The antibody Fv in this design covers a mostly helical face of a STAS domain-containing protein from Planctomycetota, where aromatic and aliphatic side chains lie among charged ones. All structures and binding effects here are computed rather than measured, so they may be mistaken.

Target sequence: MPADYPPEIVKEGQVTVVALGPEYENLDEPRLDALTEVLLQVAETASPPVVVLDLSHTLFFGSAFIEVIFRMWNRLNHRDGGRFCICGLSEYCTEVLQVTHLDKLWETYANRDEAIKALNS

Starting design: VH: QVQLVESGGGVVQPGRSLRLSCAASGFTFSSYHMHWVRQAPGKGLEWVAVMYYKKDSGDYVDSVKGRFTISRDNSKNTLYLQMNRLRAEDTAVYYCARESFYEEDGDKIYDGFGLDVWGQGTTVTVSS VL: DIQMTQSPSSLSASVGDRVTITCRASQGIASFFGWYQQKPGKAPKRLIYAASNLTSGVPSRFSGSGSGTEFTLTISSVQPEDFVTYYCLQAFSLPWTFGGGTKVEIK

Modelled complex:
């Protein structure tokens, strides 16, 4: 069994959306190991390798989860045609990406619909 | 083969300006974030600024914001640091450094964090 | 800003000794961390990236460990060329910050 609260994984056209539920409002270390396994498996197996990470229910995350996002992104980048973006960032999480300058590596969108539209273009 | 060479250092009075250059060779310069790091005489290392590879913008340590401007010219494989209103505390050796990425088959692959290539530095002395 | 507390600021060792240097981050930085060596009059050189990975061409006597807030550089059998200064760097959030440095001196 994957994480106790598995993410929603849906395919919208060619885009795989991985959405974290409200149980992940605070992404802290007790839940990260099982979630990490699921997220990295999506990054390795999504076909085509075009993924949106939907964080619309997440208010806070720290350096441990940022490393998970980085590992997802790297695995997608190693695949032919790989694309990755994030949607639904809280104001706090937006600032975290800015101070780490990872907002310069990853495209972000306000919501899932905008992210899907961008990845389908 | 991969090389960064800084130039433009010198001795200047407080309040004056200098422009540092960093000539890059041996890699696809336009694909990398580039940094300036400085070291005051007898002191440790201090991160100064970053220039992003996809943006026409950078970020700075608070002590230089509004006075220093980082920029790049990808057609010349050159990174710049315009230093205005220099102060005595800006006295240091200034290093140009490359943020750690590598490319494989045209893809950028992040191999770790930090600064994997450094120039030899150029010295800036601000004194009256 | 994230503060990096590096210790000791200096140490004395004999050739062949095991040397350990530590850095502590003021908040969690996962593995966004590296170790750098600087010889007198030279630019720094990266030894370790992502907390534990040895940079190509760096001797295997160097190793790094840690994650989160506490990180260690170990030189298993220090050699004459290793009596120089070492810095840690957090590369998690801007501004990036170095530790204060550790000078390794011959005893």

Binder residues carry H: or L: for the heavy or light chain, while target residues have no prefix. Numbering is sequential along each chain. Each mutant is compared with the baseline, the best design so far.

## L:F32N and L:F92Y

L:Phe32 rests against Ile66 and Glu67, and L:Phe92 against Ser63, Ile66 and Thr100. Replacing them with asparagine and tyrosine is computed to be unfavorable. The mutant has no reliable docking position. Both replacements add polarity around Ile66, which may matter, though their effects cannot be separated.

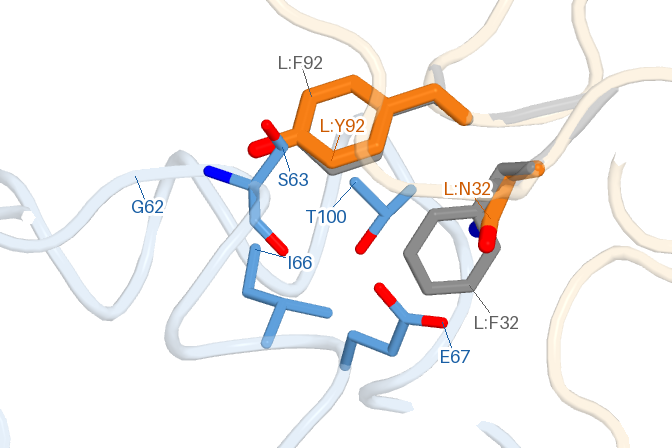
L:F32N and L:F92Y near Ser63, Ile66, Glu67 and Thr100, with old side chains gray, new ones orange and target residues blue. These views use one predicted model apiece and draw its polar contacts as dashes; only those that persist from model to model count as bonds in the text.

## L:A30E

L:Ala30 touches Ser63 and Glu67, and its backbone hydrogen-bonds to Ser63. Glutamate here is computed to be unfavorable, leaving the binding geometry uncertain. A larger side chain may not fit, and this one also brings negative charge toward Glu67.

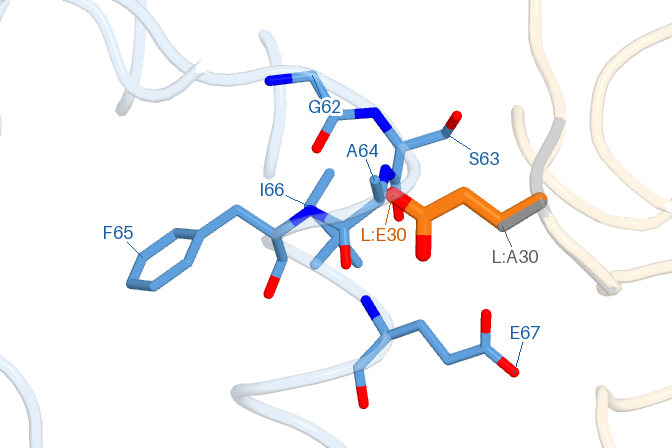
L:A30E beside Ser63 and Glu67.

## H:Y52F and H:F113Y

One replacement removes the hydroxyl from H:Tyr52, which contacts His101 and Lys104. The other adds one to H:Phe113, which contacts Phe70. The pair is computed to be unfavorable. Without a dependable model of the complex, the cause stays open.

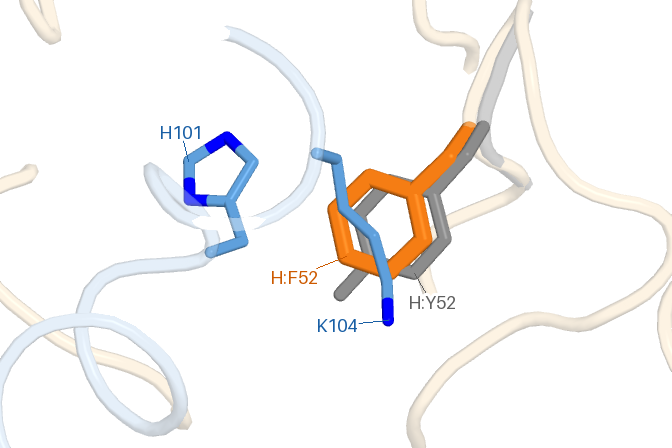
H:Y52F with His101 and Lys104.

## H:Y52S and H:K55R

Serine replaces the H:Tyr52 ring beside His101 and Lys104, while arginine replaces H:Lys55, another neighbor of Lys104. The computed effect is unfavorable, and no convincing arrangement emerges. Losing the ring's broad surface is one plausible cost.

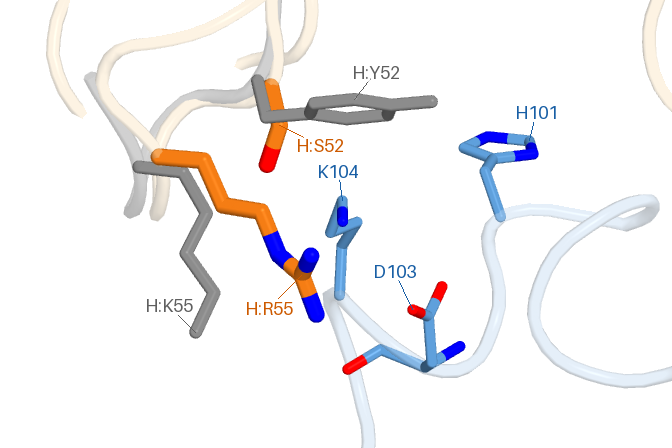
H:Y52S and H:K55R near His101, Asp103 and Lys104.

## H:Y110M

H:Tyr110 lies against Phe70 and Trp73, with a backbone hydrogen bond to Asn74. Methionine is computed to be unfavorable, and the antibody cannot be placed with confidence. A flexible chain may substitute poorly for a ring on this aromatic patch.

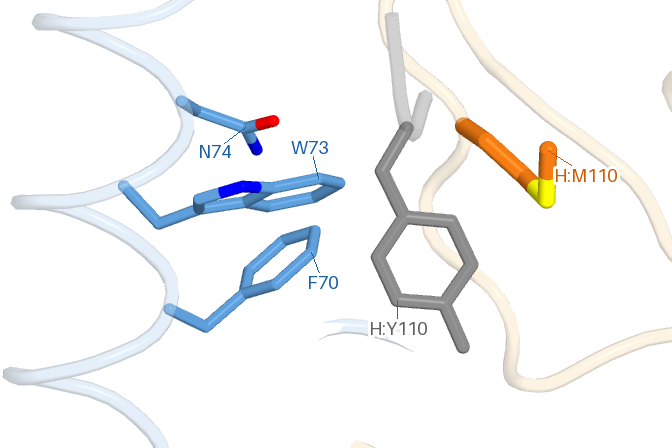
H:Y110M facing Phe70, Trp73 and Asn74.

## H:S57E and H:I109L

H:Ser57 only grazes Lys104, and H:Ile109 leans on His78. Changing them to glutamate and leucine is computed to be strongly favorable, and both enter the baseline.

H:Glu57 forms a salt bridge with Lys104, while H:Leu109 keeps the His78 contact. H:Phe101 takes over the Phe70 contact and Asn74 hydrogen bond from H:Tyr110, which also leaves Trp73, and H:His33 reaches Leu105. Either the charge pair or the rearranged CDR-H3 loop could explain the gain.

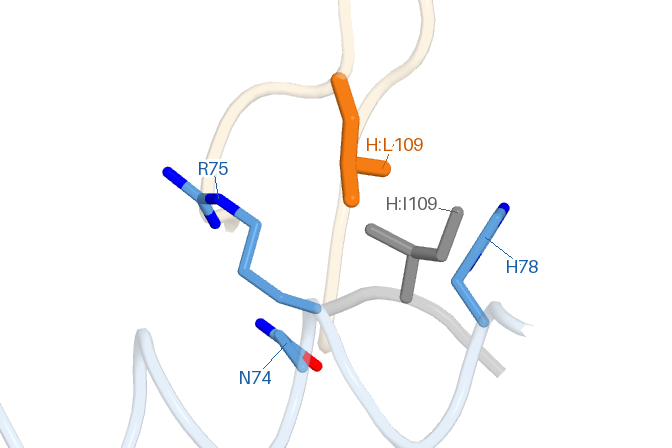
H:I109L near Asn74, Arg75 and His78.

## H:D111E and L:A30F

H:Asp111 forms salt bridges with Arg71 and Arg75 and a hydrogen bond with Asn74, while L:Ala30 sits against Ser63 and Glu67. Enlarging them to glutamate and phenylalanine is computed to be strongly unfavorable. No trustworthy complex results. The longer acid may misalign the polar network, or the ring may crowd position 30, as glutamate may have done.

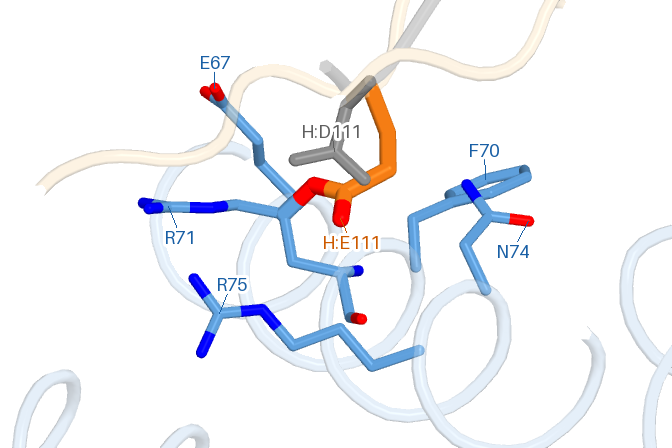
H:D111E among Arg71, Asn74 and Arg75.

## H:Y52T and H:Y53M

H:Tyr52 spans His101 and Lys104, whereas H:Tyr53 just brushes Trp73 and Leu105. With threonine and methionine in their places, the computed result is strongly unfavorable. H:Met53 contacts Leu105, but H:His33 lets go of it, and H:Thr52 reaches only Lys104. The missing His101 contact may contribute.

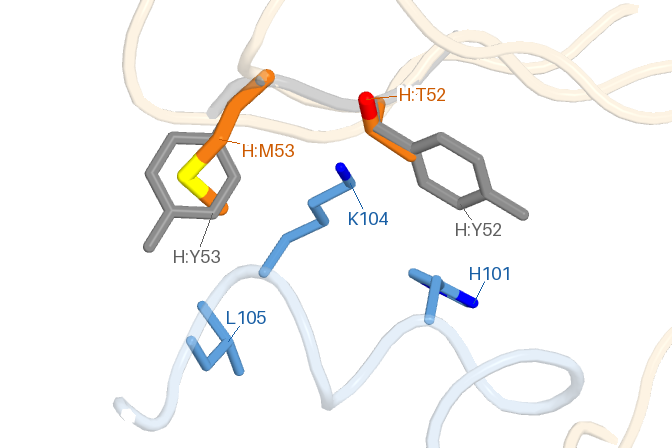
H:Y52T and H:Y53M by His101, Lys104 and Leu105.

## H:S100V and L:F92L

H:Ser100 has no lasting target contact, and L:Phe92 meets Ser63, Ile66 and Thr100. Valine and leucine here are computed to be favorable, so both join the baseline. H:Val100 still makes no steady contact, while L:Leu92 keeps Ile66 and Thr100. Leucine may fit more comfortably, or valine may support its loop, but the contacts do not say which.

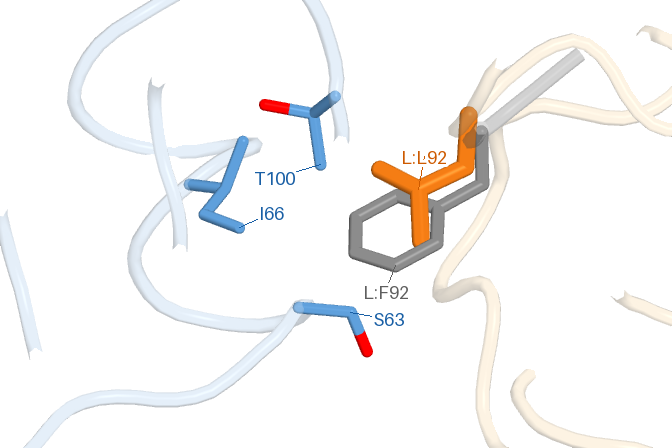
L:F92L against Ser63, Ile66 and Thr100.

## H:E57A and L:L92I

Alanine replaces H:Glu57, the salt-bridge partner of Lys104, and isoleucine replaces L:Leu92, which touches Ile66 and Thr100. Together they are computed to be strongly unfavorable.

Neither new residue holds a contact, and the antibody shifts. Hydrogen bonds from H:Lys54 to the Leu105 backbone and from L:Ala30 to Ser63 disappear, along with the salt bridge from H:Lys55 to Glu107. Either the lost charge or isoleucine's branching close to the backbone could be responsible.

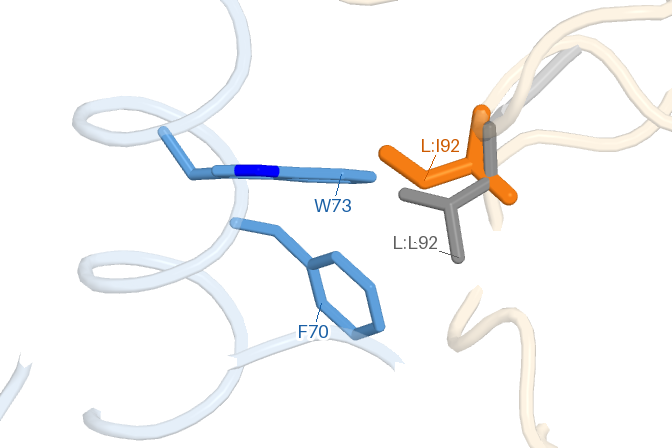
L:L92I, shown with Phe70 and Trp73.

## H:F113V

H:Phe113 presses against Phe70. Shrinking it to valine is computed to be favorable, and the replacement is carried forward. H:Val113 still touches Phe70, although L:Ser31 loses a backbone hydrogen bond to Glu67. A compact nonpolar group may fit more easily here, which would also agree with the earlier tyrosine mutant.

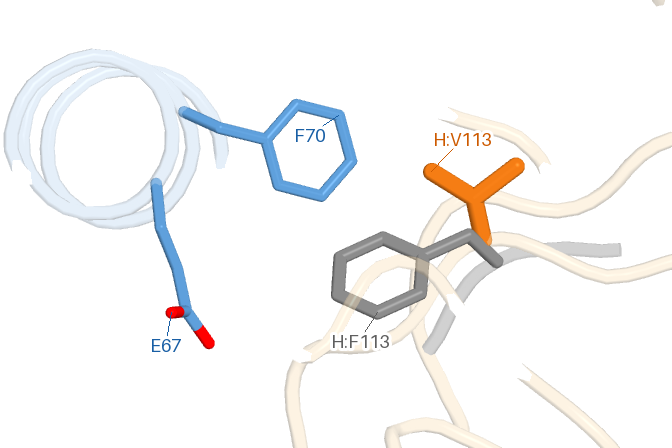
H:F113V near Glu67 and Phe70.

## H:V113G and L:S31R

Glycine removes the H:Val113 side chain from beside Phe70, and arginine replaces L:Ser31, which scarcely reaches Glu67. The combination is computed to be roughly neutral, so the baseline stands. L:Arg31 gains a salt bridge with Glu67, but position 113 loses Phe70, H:Lys54 loses its packing against Leu105, and L:Ser93 leaves Thr100. Gains and losses may cancel.

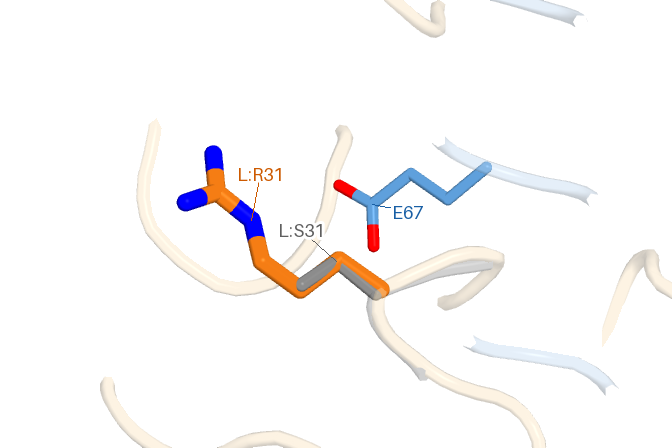
L:S31R next to Glu67.

## H:F101V and L:L94Q

H:Phe101 covers Phe70, Trp73 and Leu105, with its backbone bonded to Asn74. L:Leu94 touches His101 and shares a backbone hydrogen bond with Val99. Replacing them with valine and glutamine is computed to be strongly unfavorable.

H:Val101 keeps Phe70, Trp73 and Asn74 but misses Leu105, and L:Gln94 keeps His101 but loses the Val99 bond. H:Tyr52 leaves His101, while H:Tyr53 and H:Lys54 lose their links to Leu105. New contacts from H:Asp59 to His101 and Lys104 apparently cannot compensate.

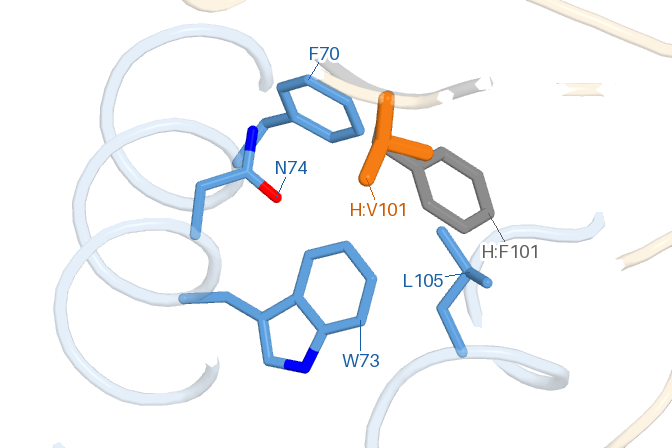
H:F101V with Phe70, Trp73, Asn74 and Leu105.

## L:L92R

In the current baseline, L:Leu92 nestles among Ser63, Ile66 and Thr100. Arginine is computed to be strongly unfavorable and yields no reliable placement. A long, charged side chain probably suits this partly nonpolar spot poorly.

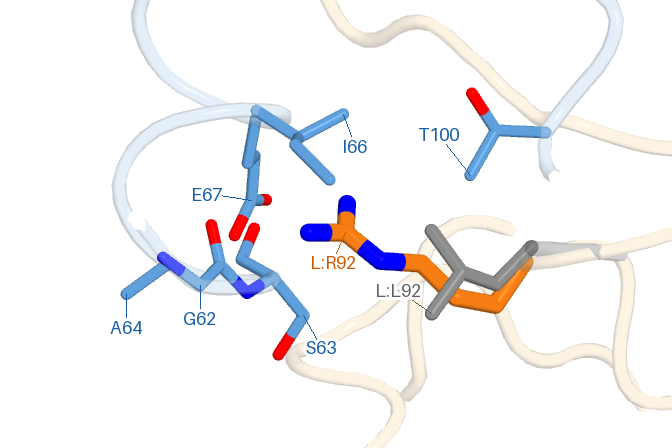
L:L92R near Ser63, Ile66 and Thr100.

## L:I29H and L:F32Y

L:Ile29 lightly touches Ser63, and L:Phe32 lies across Ile66, Glu67 and Phe70. For histidine and tyrosine in these positions, the computed effect is strongly unfavorable, with the docking unresolved. Histidine might distort the loop, or the added hydroxyl might sit badly against the nonpolar surface.

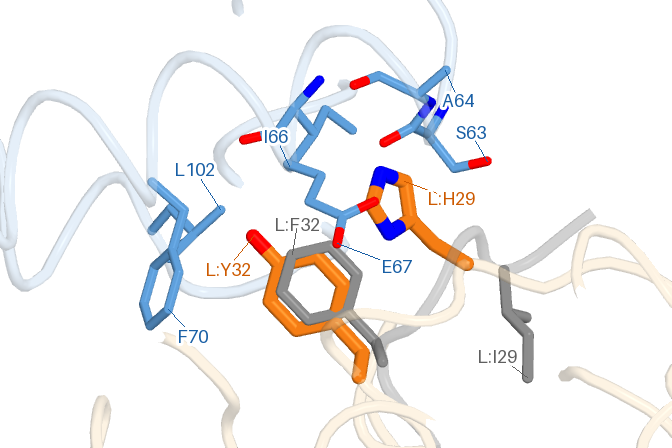
L:I29H and L:F32Y near Ser63, Ile66, Glu67 and Phe70.

## What this target wants

The best design carries H:S57E, H:S100V, H:I109L, H:F113V and L:F92L. It is predicted to bind far better than the start, with a confidently modelled interface.

Final design: VH: QVQLVESGGGVVQPGRSLRLSCAASGFTFSSYHMHWVRQAPGKGLEWVAVMYYKKDEGDYVDSVKGRFTISRDNSKNTLYLQMNRLRAEDTAVYYCAREVFYEEDGDKLYDGVGLDVWGQGTTVTVSS VL: DIQMTQSPSSLSASVGDRVTITCRASQGIASFFGWYQQKPGKAPKRLIYAASNLTSGVPSRFSGSGSGTEFTLTISSVQPEDFVTYYCLQALSLPWTFGGGTKVEIK

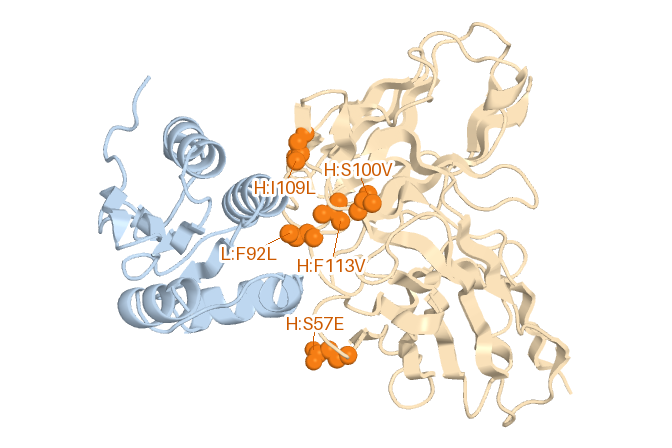
The final complex, with the target pale blue, the binder pale orange and the replaced side chains as orange spheres.

The predictions favor nonpolar side chains along Ile66, Phe70, Trp73 and Leu105: phenylalanine at L:32 and H:101, leucine at L:92 and a compact valine at H:113. Around them, the best model pairs H:Glu57 with Lys104, H:Asp111 with Arg71 and Arg75, and H:Lys55 with Glu107. H:Tyr52 covers His101, H:Leu109 meets His78, and backbone hydrogen bonds engage Ser63, Asn74 and Val99.

The predictions argue against enlarging L:Ala30, placing polar or charged groups beside Ile66, and giving up H:Tyr52 or H:Phe101. Most of these preferences come from paired replacements, so the firmest are those tested alone: alanine over glutamate at L:30, leucine over arginine at L:92, valine over phenylalanine at H:113 and, in the starting design, tyrosine over methionine at H:110.